# Shaping a nanobody against a DUF1659 protein

A glycine, the one residue without a side chain, sits between a valine and a lysine on a strand of our target, a DUF1659 domain-containing protein from an uncultured Phascolarctobacterium species. The binder is a 117-residue nanobody whose three variable loops are called CDR1, CDR2 and CDR3. Every structure and binding outcome here is computed, and none is measured.

Target sequence: MAAEKTLIYRSVSLEVPYSTDGEGNPVCVNRSVGKVNPEATDDVLYEAVTKLATLMDKQPNKIIISEKHELAESL

Starting binder: QVQLVESGGGLVQPGGSLRLSCAASRSLSDFLIMGWYRQAPGKERESVASHARGFVPEYADSVKGRFTISRDNAKNTVYLQMNSLKPEDTAVYYCTTRDRYTGEESWGQGTQVTVSS

Structure prediction before any mutation:
Amino acid sequence: MAAEKTLIYRSVSLEVPYSTDGEGNPVCVNRSVGKVNPEATDDVLYEAVTKLATLMDKQPNKIIISEKHELAESL
Amino acid sequence: QVQLVESGGGLVQPGGSLRLSCAASRSLSDFLIMGWYRQAPGKERESVASHARGFVPEYADSVKGRFTISRDNAKNTVYLQMNSLKPEDTAVYYCTTRDRYTGEESWGQGTQVTVSS
Repeated sequence: MAAEKTLIYRSVSLEVPYSTDGEGNPVCVNRSVGKVNPEATDDVLYEAVTKLATLMDKQPNKIIISEKHELAESL
Repeated sequence: QVQLVESGGGLVQPGGSLRLSCAASRSLSDFLIMGWYRQAPGKERESVASHARGFVPEYADSVKGRFTISRDNAKNTVYLQMNSLKPEDTAVYYCTTRDRYTGEESWGQGTQVTVSS
């Protein structure tokens, strides 16, 4: 019996500068952008997100894709 | 230059439905974001529905499950289907777009929606 993963959803968030701690280290927060259209490719997402980011007051350090999968037995 | 023309507003009883239309003067593929805002008397404008390229549409909590944004690319038209309307939904509704390449924001003239018995 083999196992397989099935993607449940993808979402995008941005790591954005927020503050500095008392030791001078940068502190960042993650800001949710939204759930991804299942048909969107990584290239489409990158273009859209980078253009959306130009509208923000603070520029993100990272674009983060989060994926949730179900692990189940293959039939 | 982008022109946006809203239509479909009007007077409706609570629990009723309306479908707003927004005809754009350009292809919808030229827009990064298409959305609907509303402004009730004495209140600030608020986002009602927003659809960015690559993402699923997002809705204000107050309208989630009742309103649906959609589009017809062949007609260059964006829609807002409003179901189960409440008196609190009374406002002027504005179609908005943001250009995919320049980031320029555009607004329609607005269409009045009044929910009253």

Numbering runs sequentially along each chain and follows no antibody scheme. Each variant makes one replacement in the running best. That is initially the starting binder, which the modelling cannot place on the target with confidence.

## 1. Phenylalanine 55 to tyrosine

We change binder phenylalanine 55 to tyrosine in CDR2, where it has no dependable contacts. Against the running best, the variant is predicted to bind more weakly. The ring gains a hydroxyl, but with neither binder reliably placed, we cannot say what that group meets.

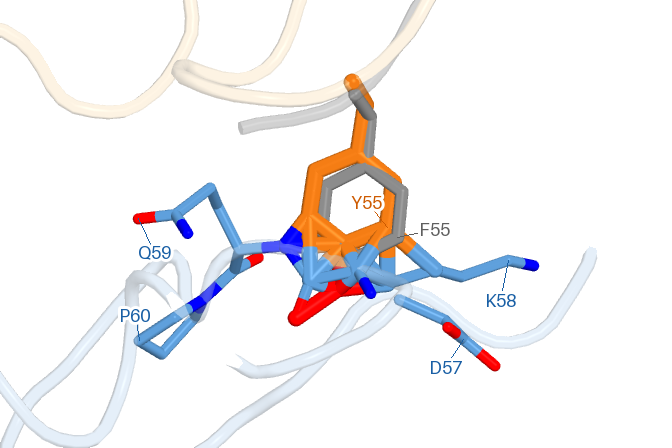
Phe55 to Tyr near target Asp57, Lys58, Gln59 and Pro60, with the old binder overlaid on the new pose, the old side chain gray, the new one orange and target residues blue. These views use one predicted model apiece and draw its polar contacts as dashes; some don't hold up in repeat predictions, and the text doesn't count them.

## 2. Glycine 103 to lysine

In CDR3, we change binder glycine 103 to lysine, again with no known partner. Should the binder carry this replacement, its affinity is expected to fall. A flexible position acquires a long, positive side chain, but the placement stays uncertain and the loss unexplained.

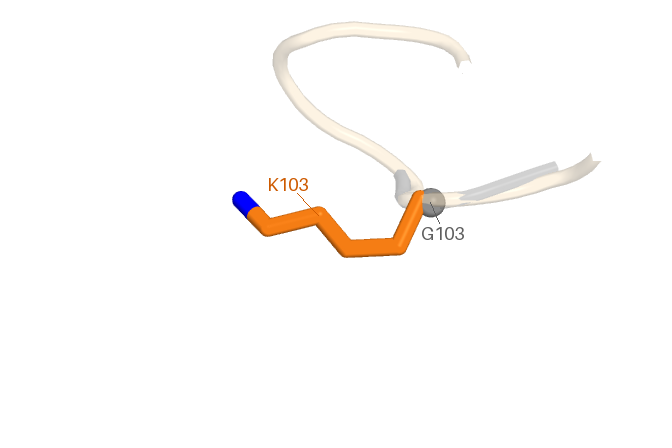
Gly103 to Lys, with the old binder overlaid on the new pose and no target residue near enough to draw.

## 3. Arginine 100 to glycine

Next comes binder arginine 100 to glycine, at a CDR3 position with no established contacts. If you make this replacement, predicted binding goes down. Removing arginine takes away a charge and loosens the backbone, though no trustworthy pose shows whether either matters.

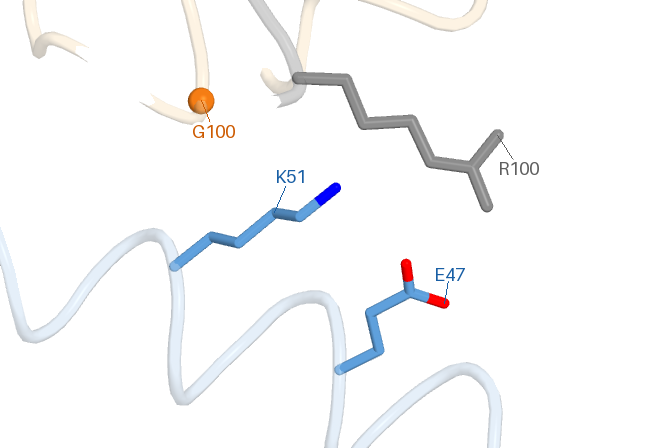
Arg100 to Gly, with target Glu47 and Lys51.

## 4. Isoleucine 33 to proline

In CDR1, we change binder isoleucine 33 to proline; its partners are unknown. Predicted recognition of the target is poorer than in the running best. Proline restricts the backbone and removes an amide hydrogen, which might disturb the loop, but the variant's position remains unresolved.

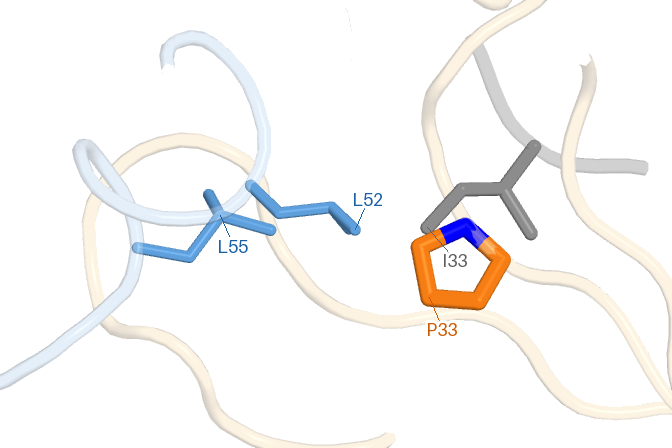
Ile33 to Pro, with target Leu52 and Leu55.

## 5. Alanine 52 to lysine

We change binder alanine 52 to lysine, at a CDR2 position without reliable contacts. The computed result is weaker binding. A methyl group becomes a long, charged chain, and no credible complex emerges to explain the cost.

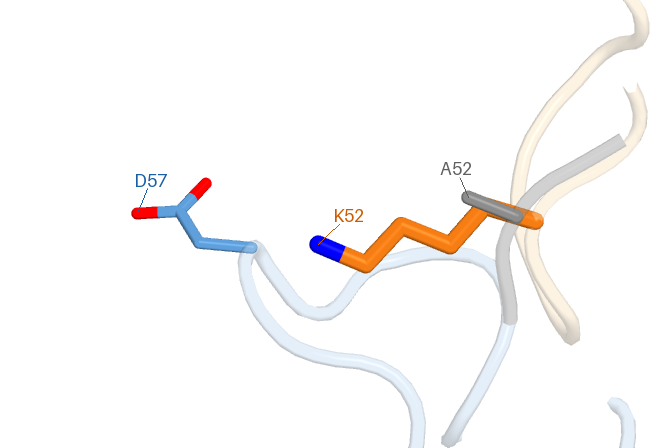
Ala52 to Lys near target Asp57, with the old binder overlaid on the new pose.

## 6. Phenylalanine 55 to alanine

We change binder phenylalanine 55 to alanine, its contacts still undefined. The prediction is a worse binder. Losing the ring removes much nonpolar surface, a plausible cost that we cannot check without a dependable pose.

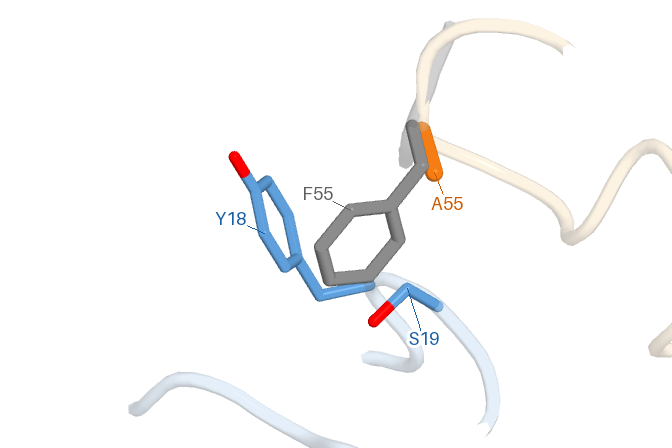
Phe55 to Ala near target Tyr18 and Ser19, with the old binder overlaid on the new pose.

## 7. Isoleucine 33 to tryptophan

We change binder isoleucine 33 to tryptophan, again without known partners. Set beside the running best, this variant binds more weakly in the prediction. The larger ring system brings no settled placement, so the cause is unclear and we keep the starting sequence.

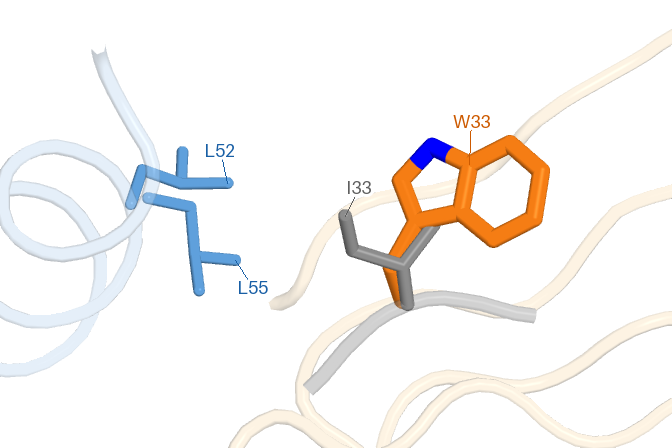
Ile33 to Trp, with target Leu52 and Leu55.

## 8. Valine 56 to leucine

In CDR2, we change binder valine 56 to leucine; the valine has no assignable contacts. With this replacement, affinity is expected to rise, and the variant becomes the running best.

The binder now has a confident pose. Its Leu56 lies against target Lys35 and Asn37 and forms a backbone-to-backbone hydrogen bond with Lys35. Leucine branches one carbon farther out than valine, which may let it reach those side chains while the two backbones meet.

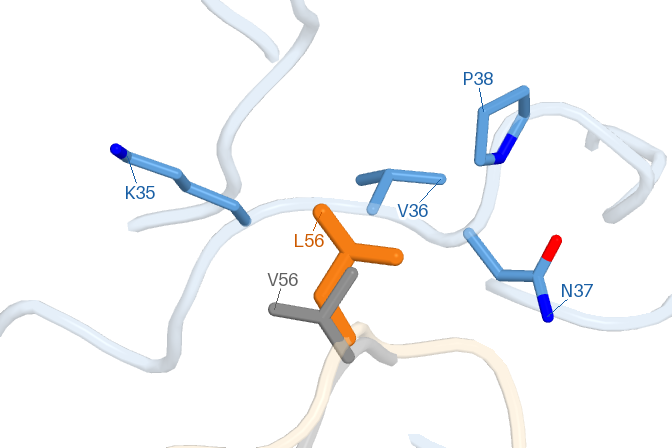
Val56 to Leu, with target Lys35, Val36, Asn37 and Pro38.

## 9. Leucine 56 to phenylalanine

We change binder leucine 56 to phenylalanine, replacing the residue that touches target Lys35 and Asn37 and bonds to the Lys35 backbone. Make this replacement and predicted binding drops sharply. The pose becomes uncertain again. Since valine also gives no firm pose, the position seems to need leucine's particular reach and shape, beyond simply being nonpolar.

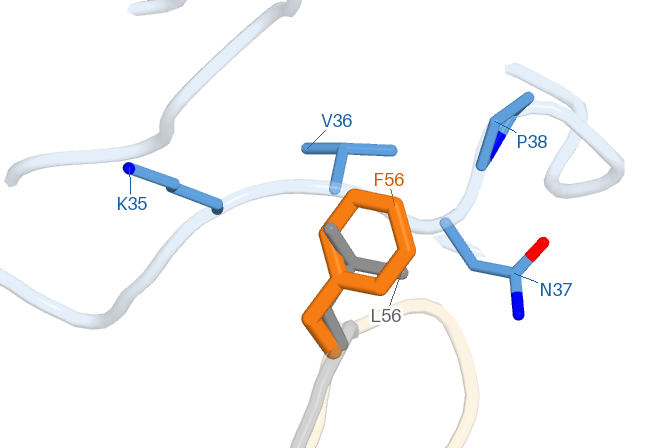
Leu56 to Phe, with target Lys35, Val36, Asn37 and Pro38.

## 10. Glycine 54 to serine

We change binder glycine 54 to serine in CDR2, where its backbone hydrogen-bonds to that of target Asn37. Modelled recognition is far poorer than in the running best. No reliable pose survives. Serine may push a hydroxyl toward nearby nonpolar target residues, where it would shed water without finding a partner.

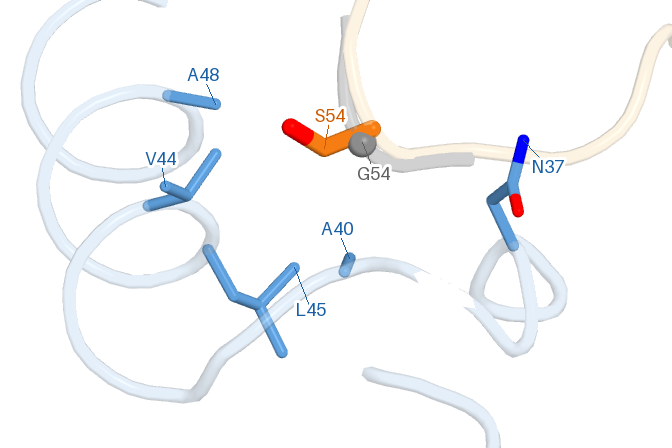
Gly54 to Ser, with target Asn37, Ala40, Val44, Leu45 and Ala48.

## 11. Phenylalanine 55 to serine

We change binder phenylalanine 55 to serine. In the running best, the ring nestles against target Val12, Val33, Gly34, Lys35, Val36, Leu45 and Val49. Computed binding is much weaker, and the placement is lost. These residues form a largely hydrophobic pocket, where Gly34's lack of a side chain probably leaves room for a ring. Small, polar serine would leave it unfilled.

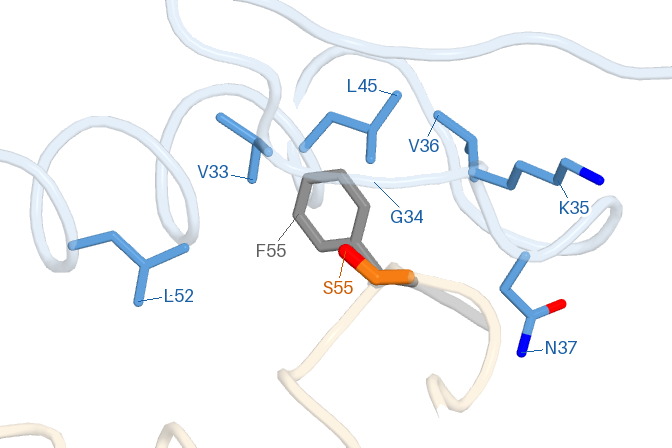
Phe55 to Ser, overlaid on the earlier pose, with target Val33, Gly34, Lys35, Val36 and Leu45.

## 12. Glycine 54 to proline

We change binder glycine 54 to proline, at the backbone link to target Asn37. The prediction is essentially no change in binding, so glycine stays.

Pro54 keeps the hydrogen bond, presumably through its carbonyl, and rests on target Ala40, Val44 and Leu45. Binder Phe55 gains contact with target Leu52, and binder Arg100 with target Lys51. However, binder Leu32 leaves target Ala48, binder Leu56 leaves target Asn37, and Arg100 loses its salt bridge to target Glu47. Gains and losses appear to cancel. Evidently a compact, nonpolar side chain can fit here.

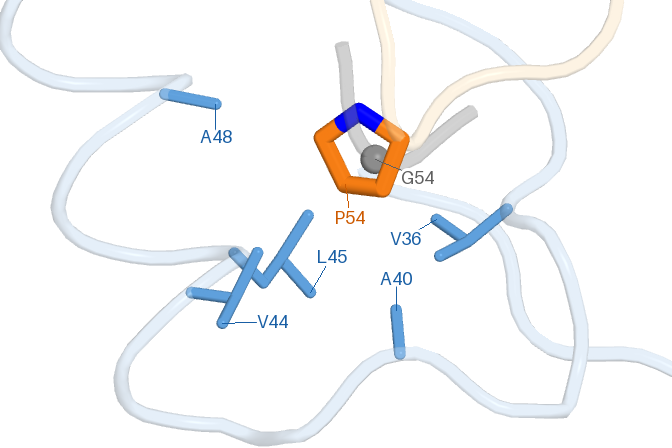
Gly54 to Pro, with target Val36, Ala40, Val44, Leu45 and Ala48.

## 13. Phenylalanine 55 to tyrosine

We again change binder phenylalanine 55 to tyrosine, now with the ring seated between the target's strands and its helix residues Leu45 and Val49. Compared with the running best, the variant is predicted to bind far more weakly. It has no dependable pose. The only addition is a hydroxyl, suggesting that the pocket lacks either room or a polar partner for it.

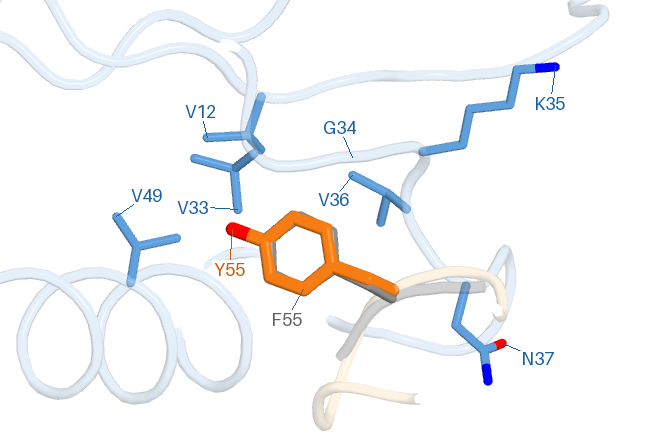
Phe55 to Tyr, overlaid on the earlier pose, with target Val12, Val33, Gly34, Val36 and Val49.

## 14. Alanine 52 to leucine

We change binder alanine 52 to leucine; the alanine makes no consistent contact with the target. Should the binder carry leucine here, its expected affinity rises greatly, making this the running best.

Binder Leu52 only grazes target Val33 and the target's own Leu52, which binder Ile33 stops touching. Such light contacts do not explain so large a gain. Leucine may fill a nonpolar gap or steady CDR2.

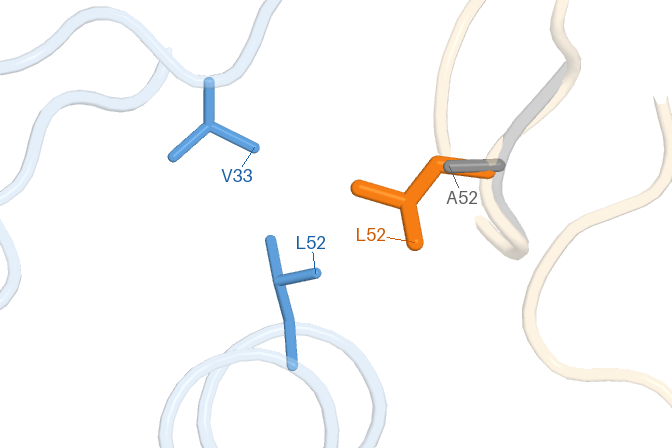
Binder Ala52 to Leu, with target Val33 and Leu52.

## 15. Glycine 54 to arginine

We change binder glycine 54 to arginine, where the backbone still bonds to target Asn37. With this replacement, predicted binding goes down steeply. The binder can no longer be placed reliably. A spot that accepts compact proline probably cannot house a long, charged chain, even with acidic target residues nearby.

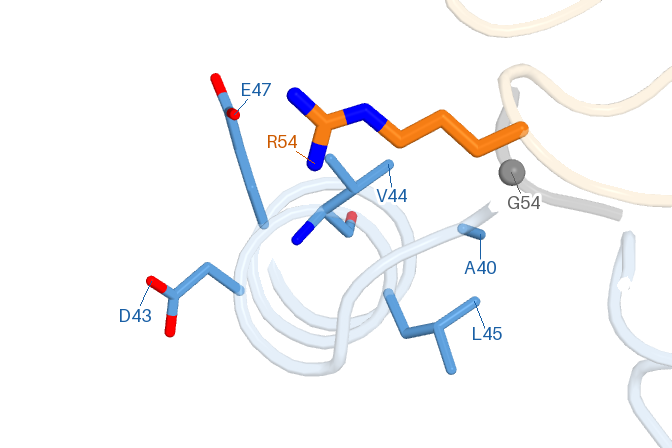
Gly54 to Arg, overlaid on the earlier pose, with target Ala40, Asp43, Val44, Leu45 and Glu47.

## 16. Glycine 54 to serine

We retry binder glycine 54 to serine, with binder Leu52 present and the bond to target Asn37 intact. Predicted recognition is far poorer than in the running best. The pose is lost once more, so the improvement at position 52 does not offset what seems a poor match between a hydroxyl and a nonpolar patch.

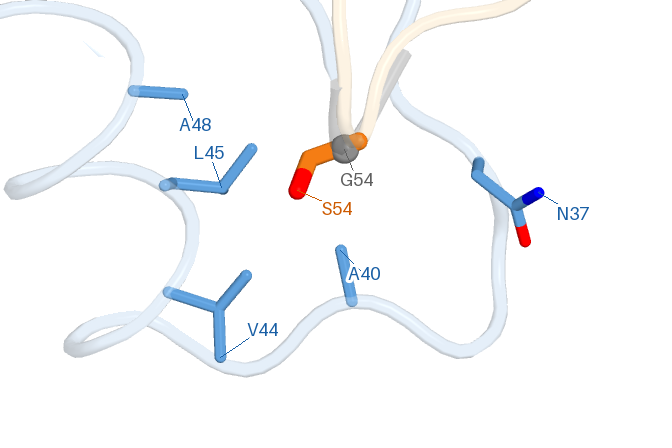
Gly54 to Ser in the Leu52 binder, with target Asn37, Ala40, Val44, Leu45 and Ala48.

## 17. Phenylalanine 55 to arginine

We change binder phenylalanine 55 to arginine, replacing the ring held among target Val12, Val33, Leu45, Val49 and their neighbours. The calculation gives much weaker binding, with no convincing pose. Arginine has bulk, but burying its charge among hydrocarbon side chains is probably too costly.

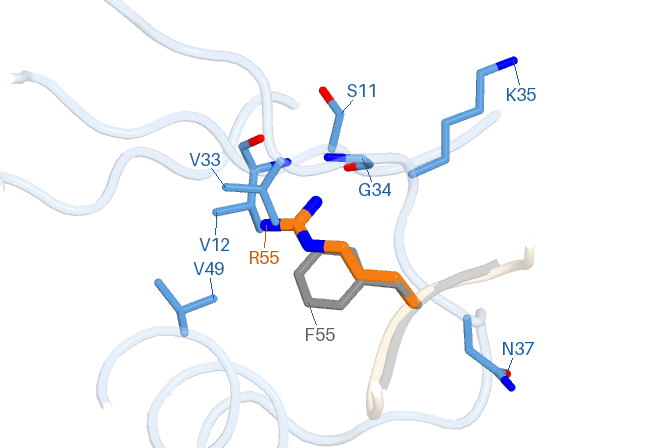
Phe55 to Arg, overlaid on the earlier pose, with target Val12, Val33, Gly34, Lys35 and Val49.

## 18. Glycine 103 to leucine

In CDR3, we change binder glycine 103 to leucine; the glycine just brushes target Leu55. The prediction is a better binder, and we carry it forward.

Binder Leu103 now presses against that helix leucine, plausibly shielding both from water. Binder Arg100 also gains a backbone hydrogen bond to target Lys51, although their positive charges come close. The benefit may reflect both the new packing and this adjustment.

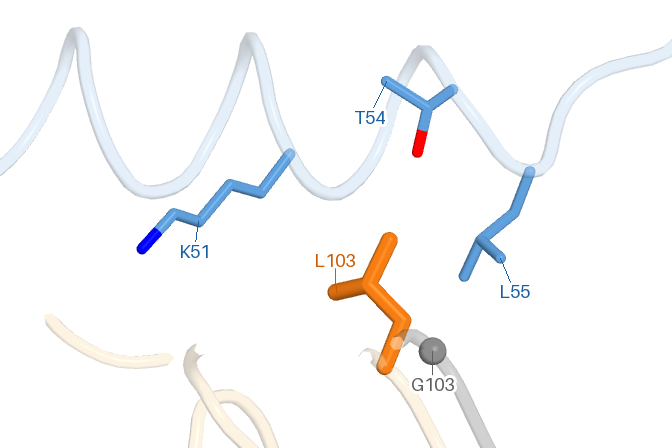
Gly103 to Leu, with target Lys51, Thr54 and Leu55.

## 19. Leucine 52 to glutamate

We change binder leucine 52 to glutamate; in the running best, this leucine rests on target Ala48. Against that design, the variant is predicted to bind far more weakly.

Binder Glu52 lies against target Leu52, as binder Leu32 and Ile33 now do too. Additional contacts need not help: the likely problem is a carboxylate in nonpolar surroundings with no compensating charge.

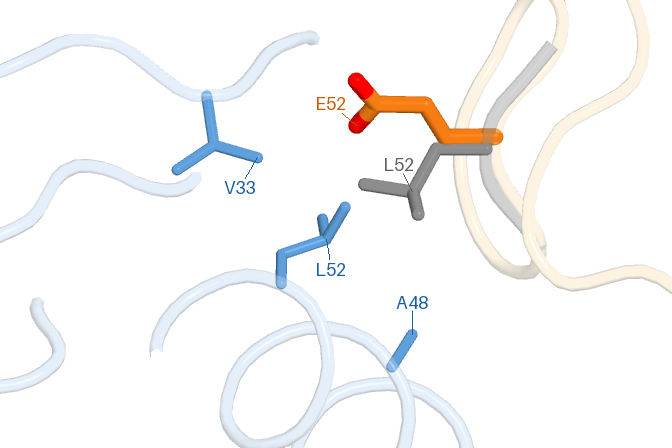
Binder Leu52 to Glu, with target Val33, Ala48 and Leu52.

## What this target asks of a binder

The best design overall is variant 18, which combines valine 56 to leucine, alanine 52 to leucine and glycine 103 to leucine. It has a confidently modelled interface and far better predicted binding than the start.

Final binder: QVQLVESGGGLVQPGGSLRLSCAASRSLSDFLIMGWYRQAPGKERESVASHLRGFLPEYADSVKGRFTISRDNAKNTVYLQMNSLKPEDTAVYYCTTRDRYTLEESWGQGTQVTVSS

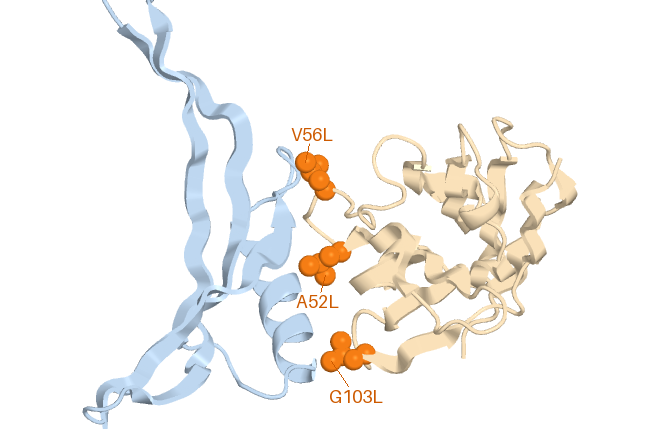
The whole final complex, with the target pale blue, the binder pale orange and side chains that differ from the start as orange spheres.

The predictions favor a nonpolar CDR2 held by backbone hydrogen bonds. Binder Phe55 fills the pocket beside target Gly34, flanked by binder Gly54 bonding to target Asn37 and binder Leu56 bonding to target Lys35. Position 55 prefers phenylalanine to every alternative tried, position 56 prefers leucine, and position 54 accepts glycine or proline.

Along the target's helix, the predictions favor leucines at binder positions 52 and 103, against target Ala48 and Leu55 respectively. Binder Leu32 also touches target Ala48 and Lys51, binder Arg98 touches target Leu55, and binder Arg100 pairs with target Glu47, though no variant tests these three in a confident pose.

The modelling argues against hydroxyls or arginine at binder positions 54 and 55, a small side chain at 55, phenylalanine at 56 and charge at 52. Lysine at 103, glycine at 100 and proline or tryptophan at 33 are also disfavored, on the less certain evidence of binders that could not be reliably placed.